Design review of a minibinder against a bacterial TfoX N-terminal domain-containing protein

The starting design, a 92-residue minibinder, laid its first helix across the target's strands and loops, with its fourth strand alongside.

Target sequence: MTDPYASVKAHFEDVEGVIVNAGRGAQGLKVGKKMFAMFYKGDLLLTLPEARVEALIAAGRGLPFDPGTGKVMKNRVLIPASKKRTWIKLCEEAAEAAG

Starting design: GIPDLDRMRPYEIREKLVEYDDGRRAFARLEVFLAGPDTAYVRAVAWLPDGTRRVVIDEMPREDADAHFDLIVDGLKEDPDNRARVIAERRR

Computed backbone of the complex, before any changes:
Amino acid sequence: MTDPYASVKAHFEDVEGVIVNAGRGAQGLKVGKKMFAMFYKGDLLLTLPEARVEALIAAGRGLPFDPGTGKVMKNRVLIPASKKRTWIKLCEEAAEAAG
Amino acid sequence: GIPDLDRMRPYEIREKLVEYDDGRRAFARLEVFLAGPDTAYVRAVAWLPDGTRRVVIDEMPREDADAHFDLIVDGLKEDPDNRARVIAERRR
């Protein structure tokens, strides 16, 4: 089966300081213990500063994210698989913000 | 679809109590049920400080359940005007 995250994983395997968490536990990318990108149901969920999340949503590049609490999270943005060509650069942004 | 989880027994339950700087509290509970060899059904419940109750029922890879719950708890804690922290937690 095709892994929609294969290119992202491959890109970060050789990046110092970034852990590709593909085994047990959450699927995503970490700096230290901080997961800055979560592989979420075929989409990409990023942790970014609030101003950047707002900018991405306003530009139509990401979607607001509610984990089921009824509240949109201010430091999370969902980047749909339809925009997967943007994933690596946005993950680089999120990694820098996490570090 | 997802079966009636009230007729099943979860193999894991996680709970977290969140307290805001203003003294209000929220509570989250995750129940994890076997769905298949590599998958689980999850039922996550959030009790918000205003008394509302939110329920999320989903099916996911078994290994994703903890991260999904942590994401819900992070959502409860996230408030630009009120800091929050987990003040109690249990896994059984």

On the helix, Leu71 nestled in a largely hydrophobic target patch. Binder Asp58 and Asp74 formed salt bridges with target Lys41 and Arg76, respectively, while several other side chains lined the target loop from Pro67 to Lys74. All structures and effects on binding were computational predictions, not measurements.

1. The first step combined L71D and D74E. Binder Leu71 had touched target Tyr40, Leu45, Phe65, Pro67 and Met73, and Asp74 had paired with target Arg76. Placed in the starting design, the substitutions shifted predicted binding very unfavorably. No reliable pose emerged, plausibly because a charge faced the hydrophobic patch.

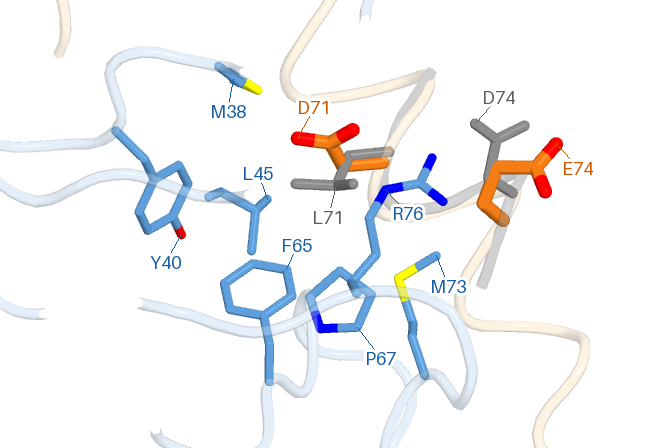
L71D and D74E overlaid on the earlier pose near target Tyr40, Phe65 and Arg76, with old side chains gray, new ones orange and target residues blue. Here and below, any dashes link polar atoms that lie close in one sampled model; the text follows the consensus of the predictions, so the two can differ.

2. Next came L76D and E78M. Binder Leu76 had rested on target Thr69, while Glu78 engaged target Lys71, Met73 and Lys74. The pair hurt predicted binding badly. The binder could not be placed confidently; losing either leucine's packing or glutamate's hydrogen bonding may have contributed.

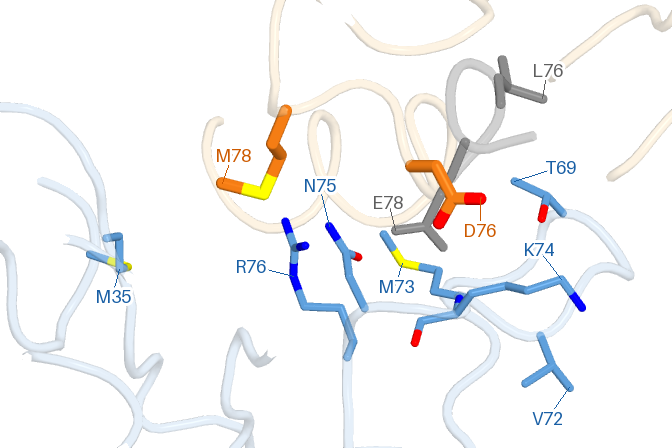
L76D and E78M overlaid on the earlier pose near target Thr69, Met73 and Lys74.

3. L71M alone replaced the leucine in the hydrophobic patch. Once it was introduced, the modelled interaction weakened sharply. No dependable pose remained, suggesting that the patch required leucine's branched shape as well as its hydrophobicity.

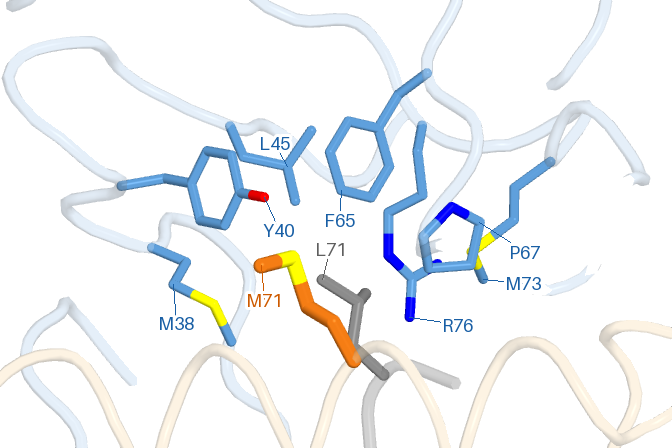
L71M among target Tyr40, Leu45 and Phe65.

4. R54N shortened a strand residue lying against target Thr69. In the parent sequence, it shifted predicted binding favorably and was kept. Binder Asn54 retained the packing and added a hydrogen bond to that threonine's backbone, probably seating the loop better. Binder Ala46 also met the threonine, while Leu71 traded target Pro67 and Met73 for Met38.

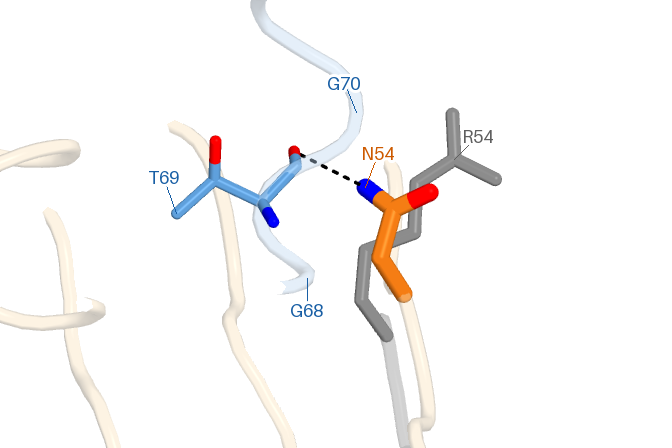
R54N beside target Gly68, Thr69 and Gly70.

5. G75E and E78D changed two residues that made backbone hydrogen bonds to target Lys71, the latter also touching target Met73 through Asn75. Together they greatly hurt computed binding. The pose changed, with binder Glu75 pairing with target Lys41 and binder Asp78 with target Arg24, perhaps because the original arrangement no longer fitted.

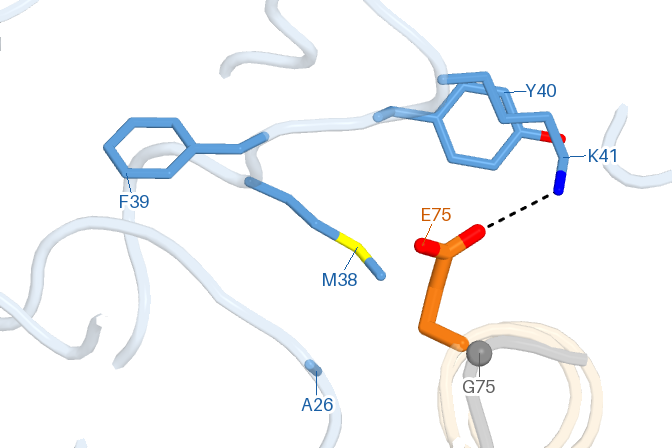
G75E near target Tyr40 and Lys41, with the old binder laid onto the new pose.

6. N54S and I72Q altered the hydrogen bond partner of target Thr69 and an isoleucine against target Pro67 and Thr69. With both introduced, the predicted interaction weakened greatly. In a different pose, the serine only grazed target Asn21, and the glutamine target Ala26 and Met35. The pair had probably loosened the hold on the loop.

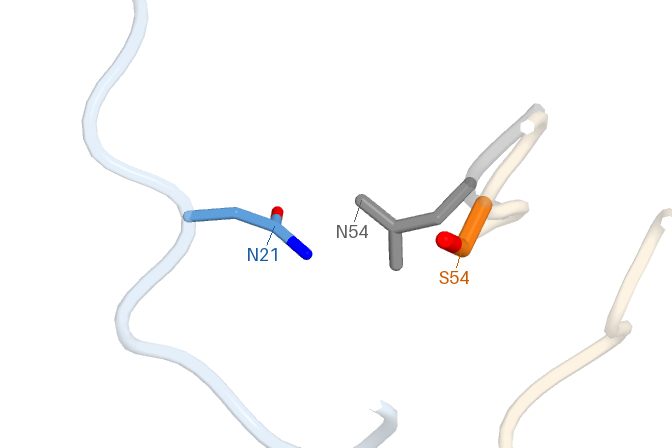
N54S near target Asn21, with the old binder laid onto the new pose.

7. G75E alone replaced the glycine whose backbone bonded to target Lys71. In the parent sequence, it shifted predicted binding very unfavorably. No clear pose was found, suggesting that a large, charged side chain fitted poorly so near the loop.

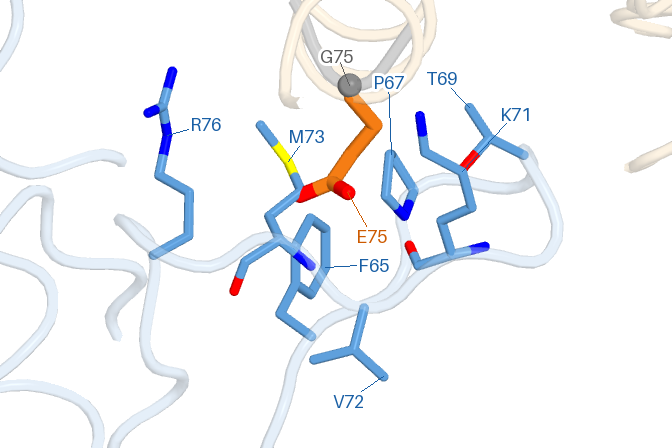
G75E overlaid on the earlier pose near target Thr69, Lys71 and Met73.

8. This step paired M60E with H68R. Binder Met60 had lacked a consistent contact, and His68 had brushed target Tyr40. The pair helped predicted binding and was carried forward. Binder Glu60 formed a salt bridge with target Lys41, while binder Arg68 met target Tyr40 and hydrogen-bonded to the target's Pro67 backbone. These gains apparently outweighed placing the arginine near that lysine's like charge.

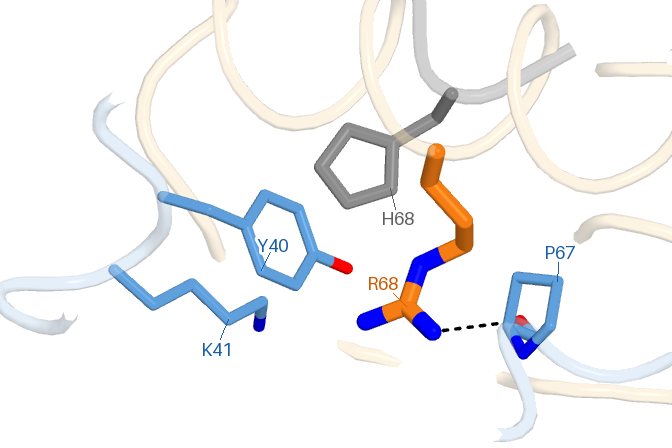
H68R beside target Tyr40, Lys41 and Pro67.

9. G75E and E78D returned in the new parent sequence, where the glycine skimmed target Thr69, Lys71 and Met73, and the glutamate engaged target Met73 and Lys74. Once they were introduced, the computed interaction weakened sharply. Binder Glu75 hydrogen-bonded to target Thr69, but Asp78 only grazed target Asn75, and binder Ala46, Leu48 and Leu71 lost loop contacts, possibly through crowding.

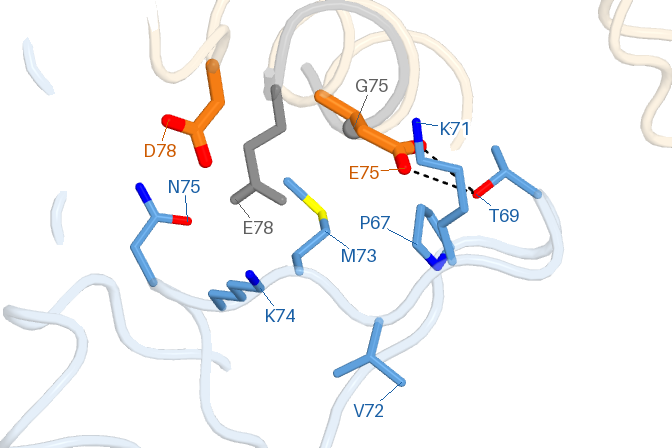
G75E and E78D along target Thr69, Lys71 and Asn75.

10. L34P changed a loop residue with no lasting target contact, and E63N one that brushed target Gly25. Placed in the parent sequence, they shifted predicted binding favorably, and both stayed. Binder Asn63 packed against that glycine and hydrogen-bonded to its backbone, as an amide donor can. Binder Pro34 remained off the interface, though it may have helped by stiffening its loop.

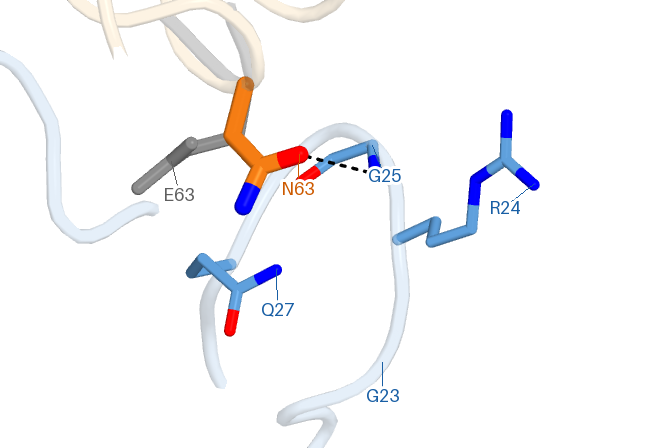
E63N beside target Arg24, Gly25 and Gln27.

11. N54R and E78Q replaced residues bonded to the target backbone at Thr69 and Lys74, respectively. They hurt predicted binding. Binder Gln78 kept its contacts and added a hydrogen bond to target Asn75, whereas binder Arg54 lost its backbone bond, the likelier cause given step 4.

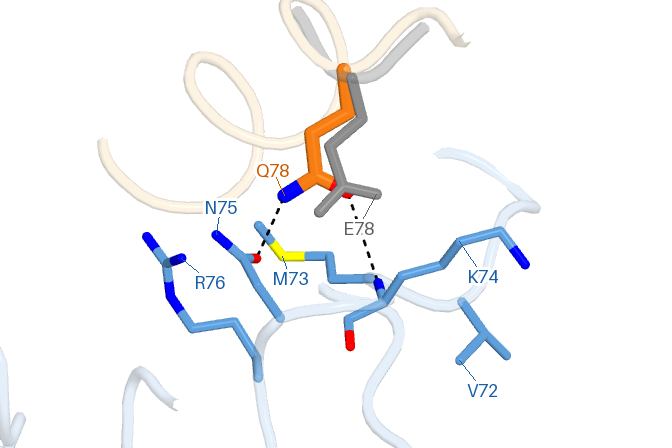
E78Q beside target Met73, Lys74 and Asn75.

12. E60P and L76K replaced a salt bridge partner of target Lys41 and the leucine on target Thr69. Once they were in, the modelled interaction weakened greatly. The pose became uncertain; proline may have distorted the strand, or lysine disrupted nonpolar packing.

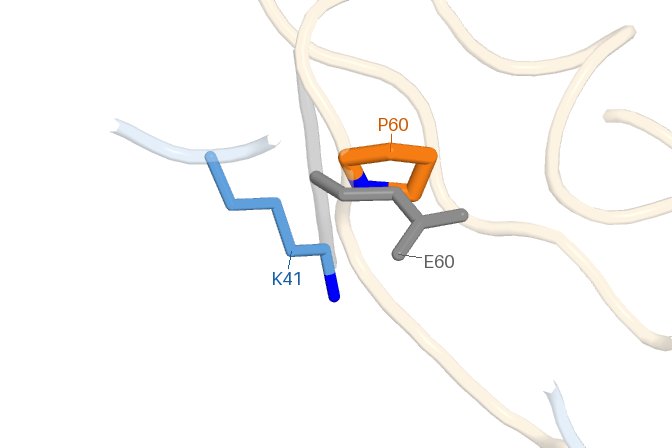
E60P overlaid on the earlier pose near target Lys41.

13. L48T and A67W changed a leucine grazing target Thr69 and an alanine against target Ala26 and Tyr40. In the parent sequence, they shifted predicted binding very unfavorably. Binder Trp67 additionally reached target Met38, but binder Asp64 and Asp66 lost their packing, as though the bulky ring had displaced the helix.

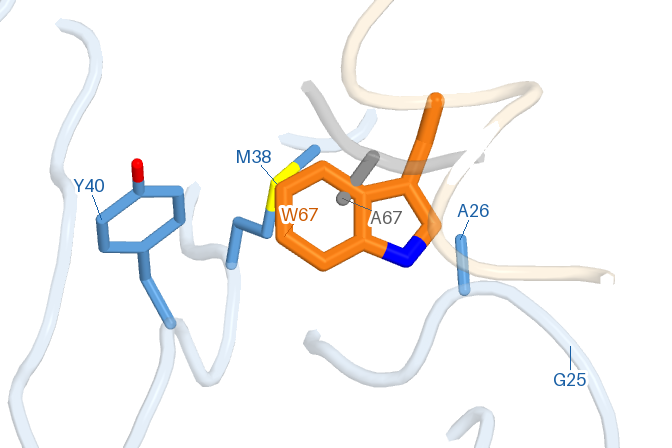
A67W among target Ala26, Met38 and Tyr40.

14. V56D replaced a strand valine lightly touching target Pro67 and Gly68. It hurt computed binding. The aspartate found no stable partner, and binder Arg68 exchanged its hydrogen bond to target Pro67 for packing against target Tyr40. A charge was probably ill-suited beside this uncharged stretch.

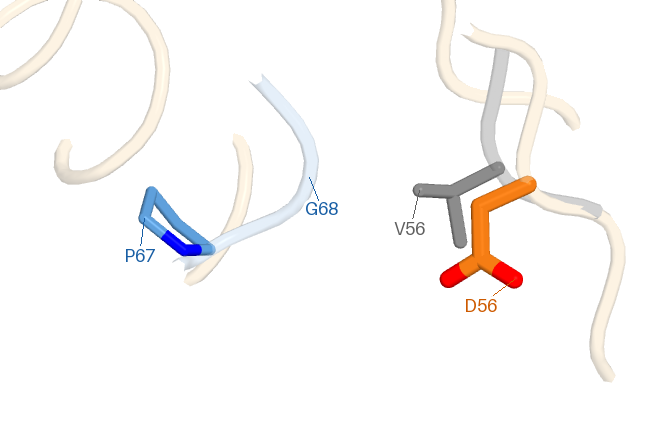
V56D near target Pro67 and Gly68.

15. N63A and E78D shortened residues bonded to the target backbone at Gly25 and Lys74, respectively. With both introduced, the predicted interaction weakened sharply. Both bonds vanished, leaving glancing contacts, presumably because alanine lacked a polar group and aspartate lacked reach.

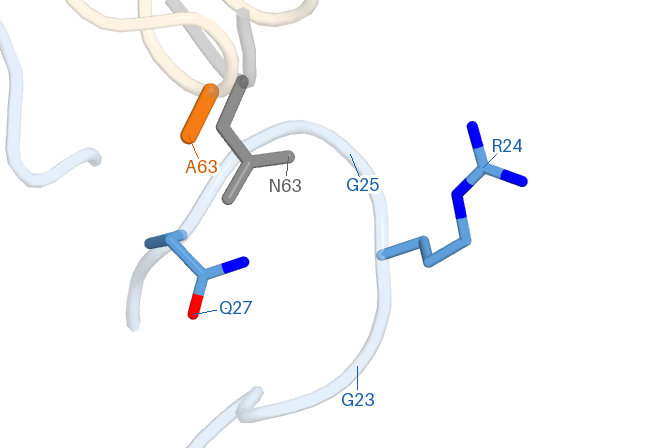
N63A near target Gly25 and Gln27.

16. I72V trimmed the side chain resting on target Pro67 and Thr69. Placed in the parent sequence, it shifted predicted binding unfavorably. Valine touched the same residues, so the contacts did not explain the loss; it may have filled the space less well.

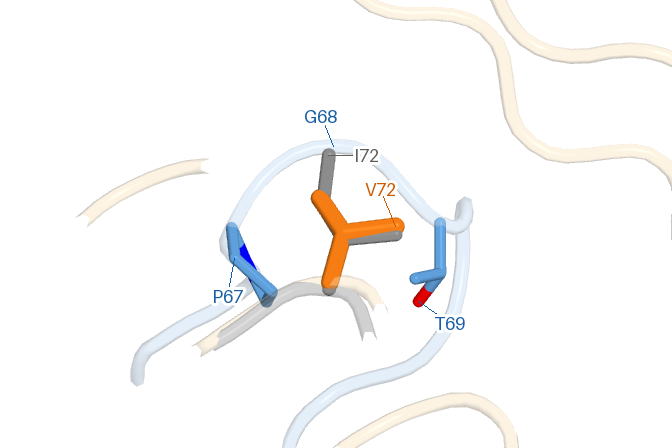
I72V against target Pro67 and Thr69.

17. V56R and E60I replaced the valine skimming target Pro67 and Gly68 and the glutamate paired with target Lys41. They hurt modelled binding. Binder Arg56 gained a hydrogen bond to the target's Asp66 backbone, which apparently did not repay losing the salt bridge and the bond from binder Asn63 to target Gly25.

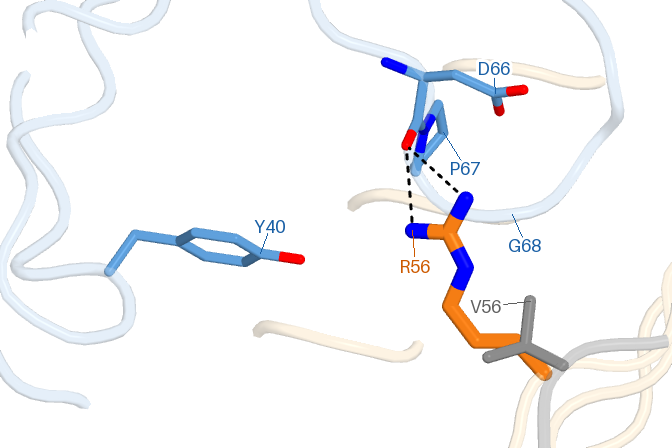
V56R beside target Asp66, Pro67 and Gly68.

18. E60W and E78Q changed the glutamates engaging target Lys41 and target Met73 and Lys74, respectively. Once they were introduced, the predicted interaction weakened. Binder Trp60 lay against target Tyr40 and Lys41, and Gln78 again reached target Asn75. Losing the salt bridge and binder Asn63's hold on target Gly25 may have cost more.

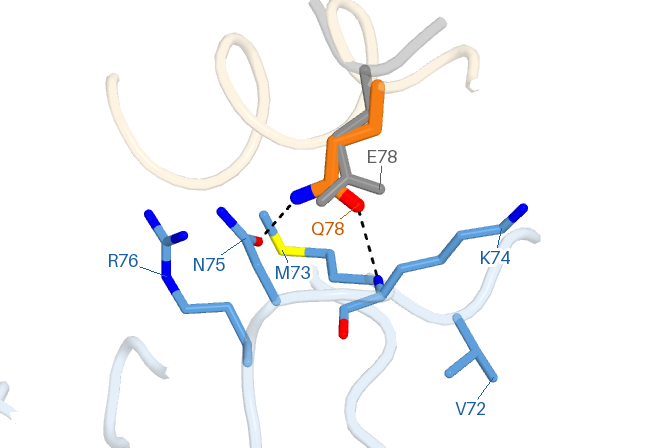
E78Q near target Met73, Lys74 and Asn75.

19. L48T alone replaced the leucine grazing target Thr69. In the parent sequence, it left predicted binding about where it was and was not kept. Threonine made the same faint contact, and its neutral effect pointed to A67W as the likely cause in step 13.

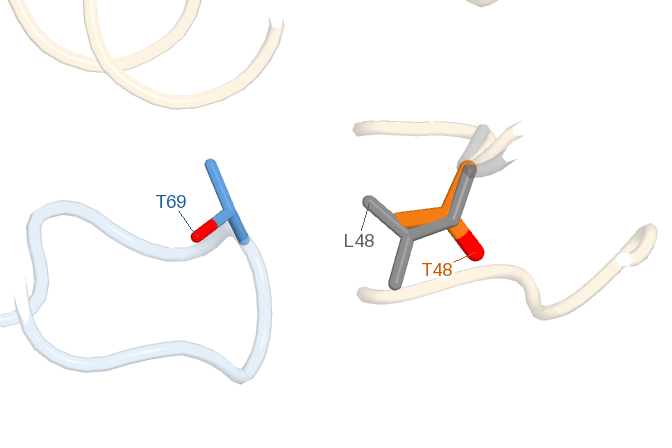
L48T near target Thr69.

The best design came from step 10 and carried L34P, R54N, M60E, E63N and H68R. Its interface was confidently modelled, and its predicted binding was far better than the starting design's.

Final design: GIPDLDRMRPYEIREKLVEYDDGRRAFARLEVFPAGPDTAYVRAVAWLPDGTRNVVIDEEPRNDADARFDLIVDGLKEDPDNRARVIAERRR

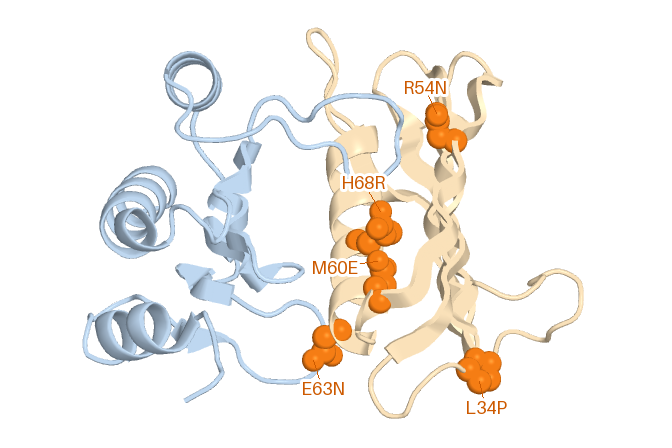
The final complex, with the target pale blue, the binder pale orange and side chains differing from the start as orange spheres.

The predictions favored a closely fitted nonpolar center: binder Leu71 against target Met38, Tyr40, Leu45, Phe65 and Pro67, binder Ile72 and Leu76 on the target's Thr69 loop, and small residues at binder positions 67 and 75. Around it, they favored side chains that hydrogen-bonded to the target's loop backbones, with binder Asn54, Asn63, Arg68 and Glu78 meeting target Thr69, Gly25, Pro67 and Lys74, respectively. Binder Asp58 and Glu60 complemented target Lys41, and binder Asp74 target Arg76. Of these polar choices, only Asn54 was tested alone.

The predictions disfavored methionine at binder position 71, valine at 72, glutamate at 75, aspartate at 56 and, by inference, tryptophan at 67. Paired substitutions that removed binder Glu60, Leu76 or Glu78 also lowered predicted binding every time, although their individual shares remained unresolved.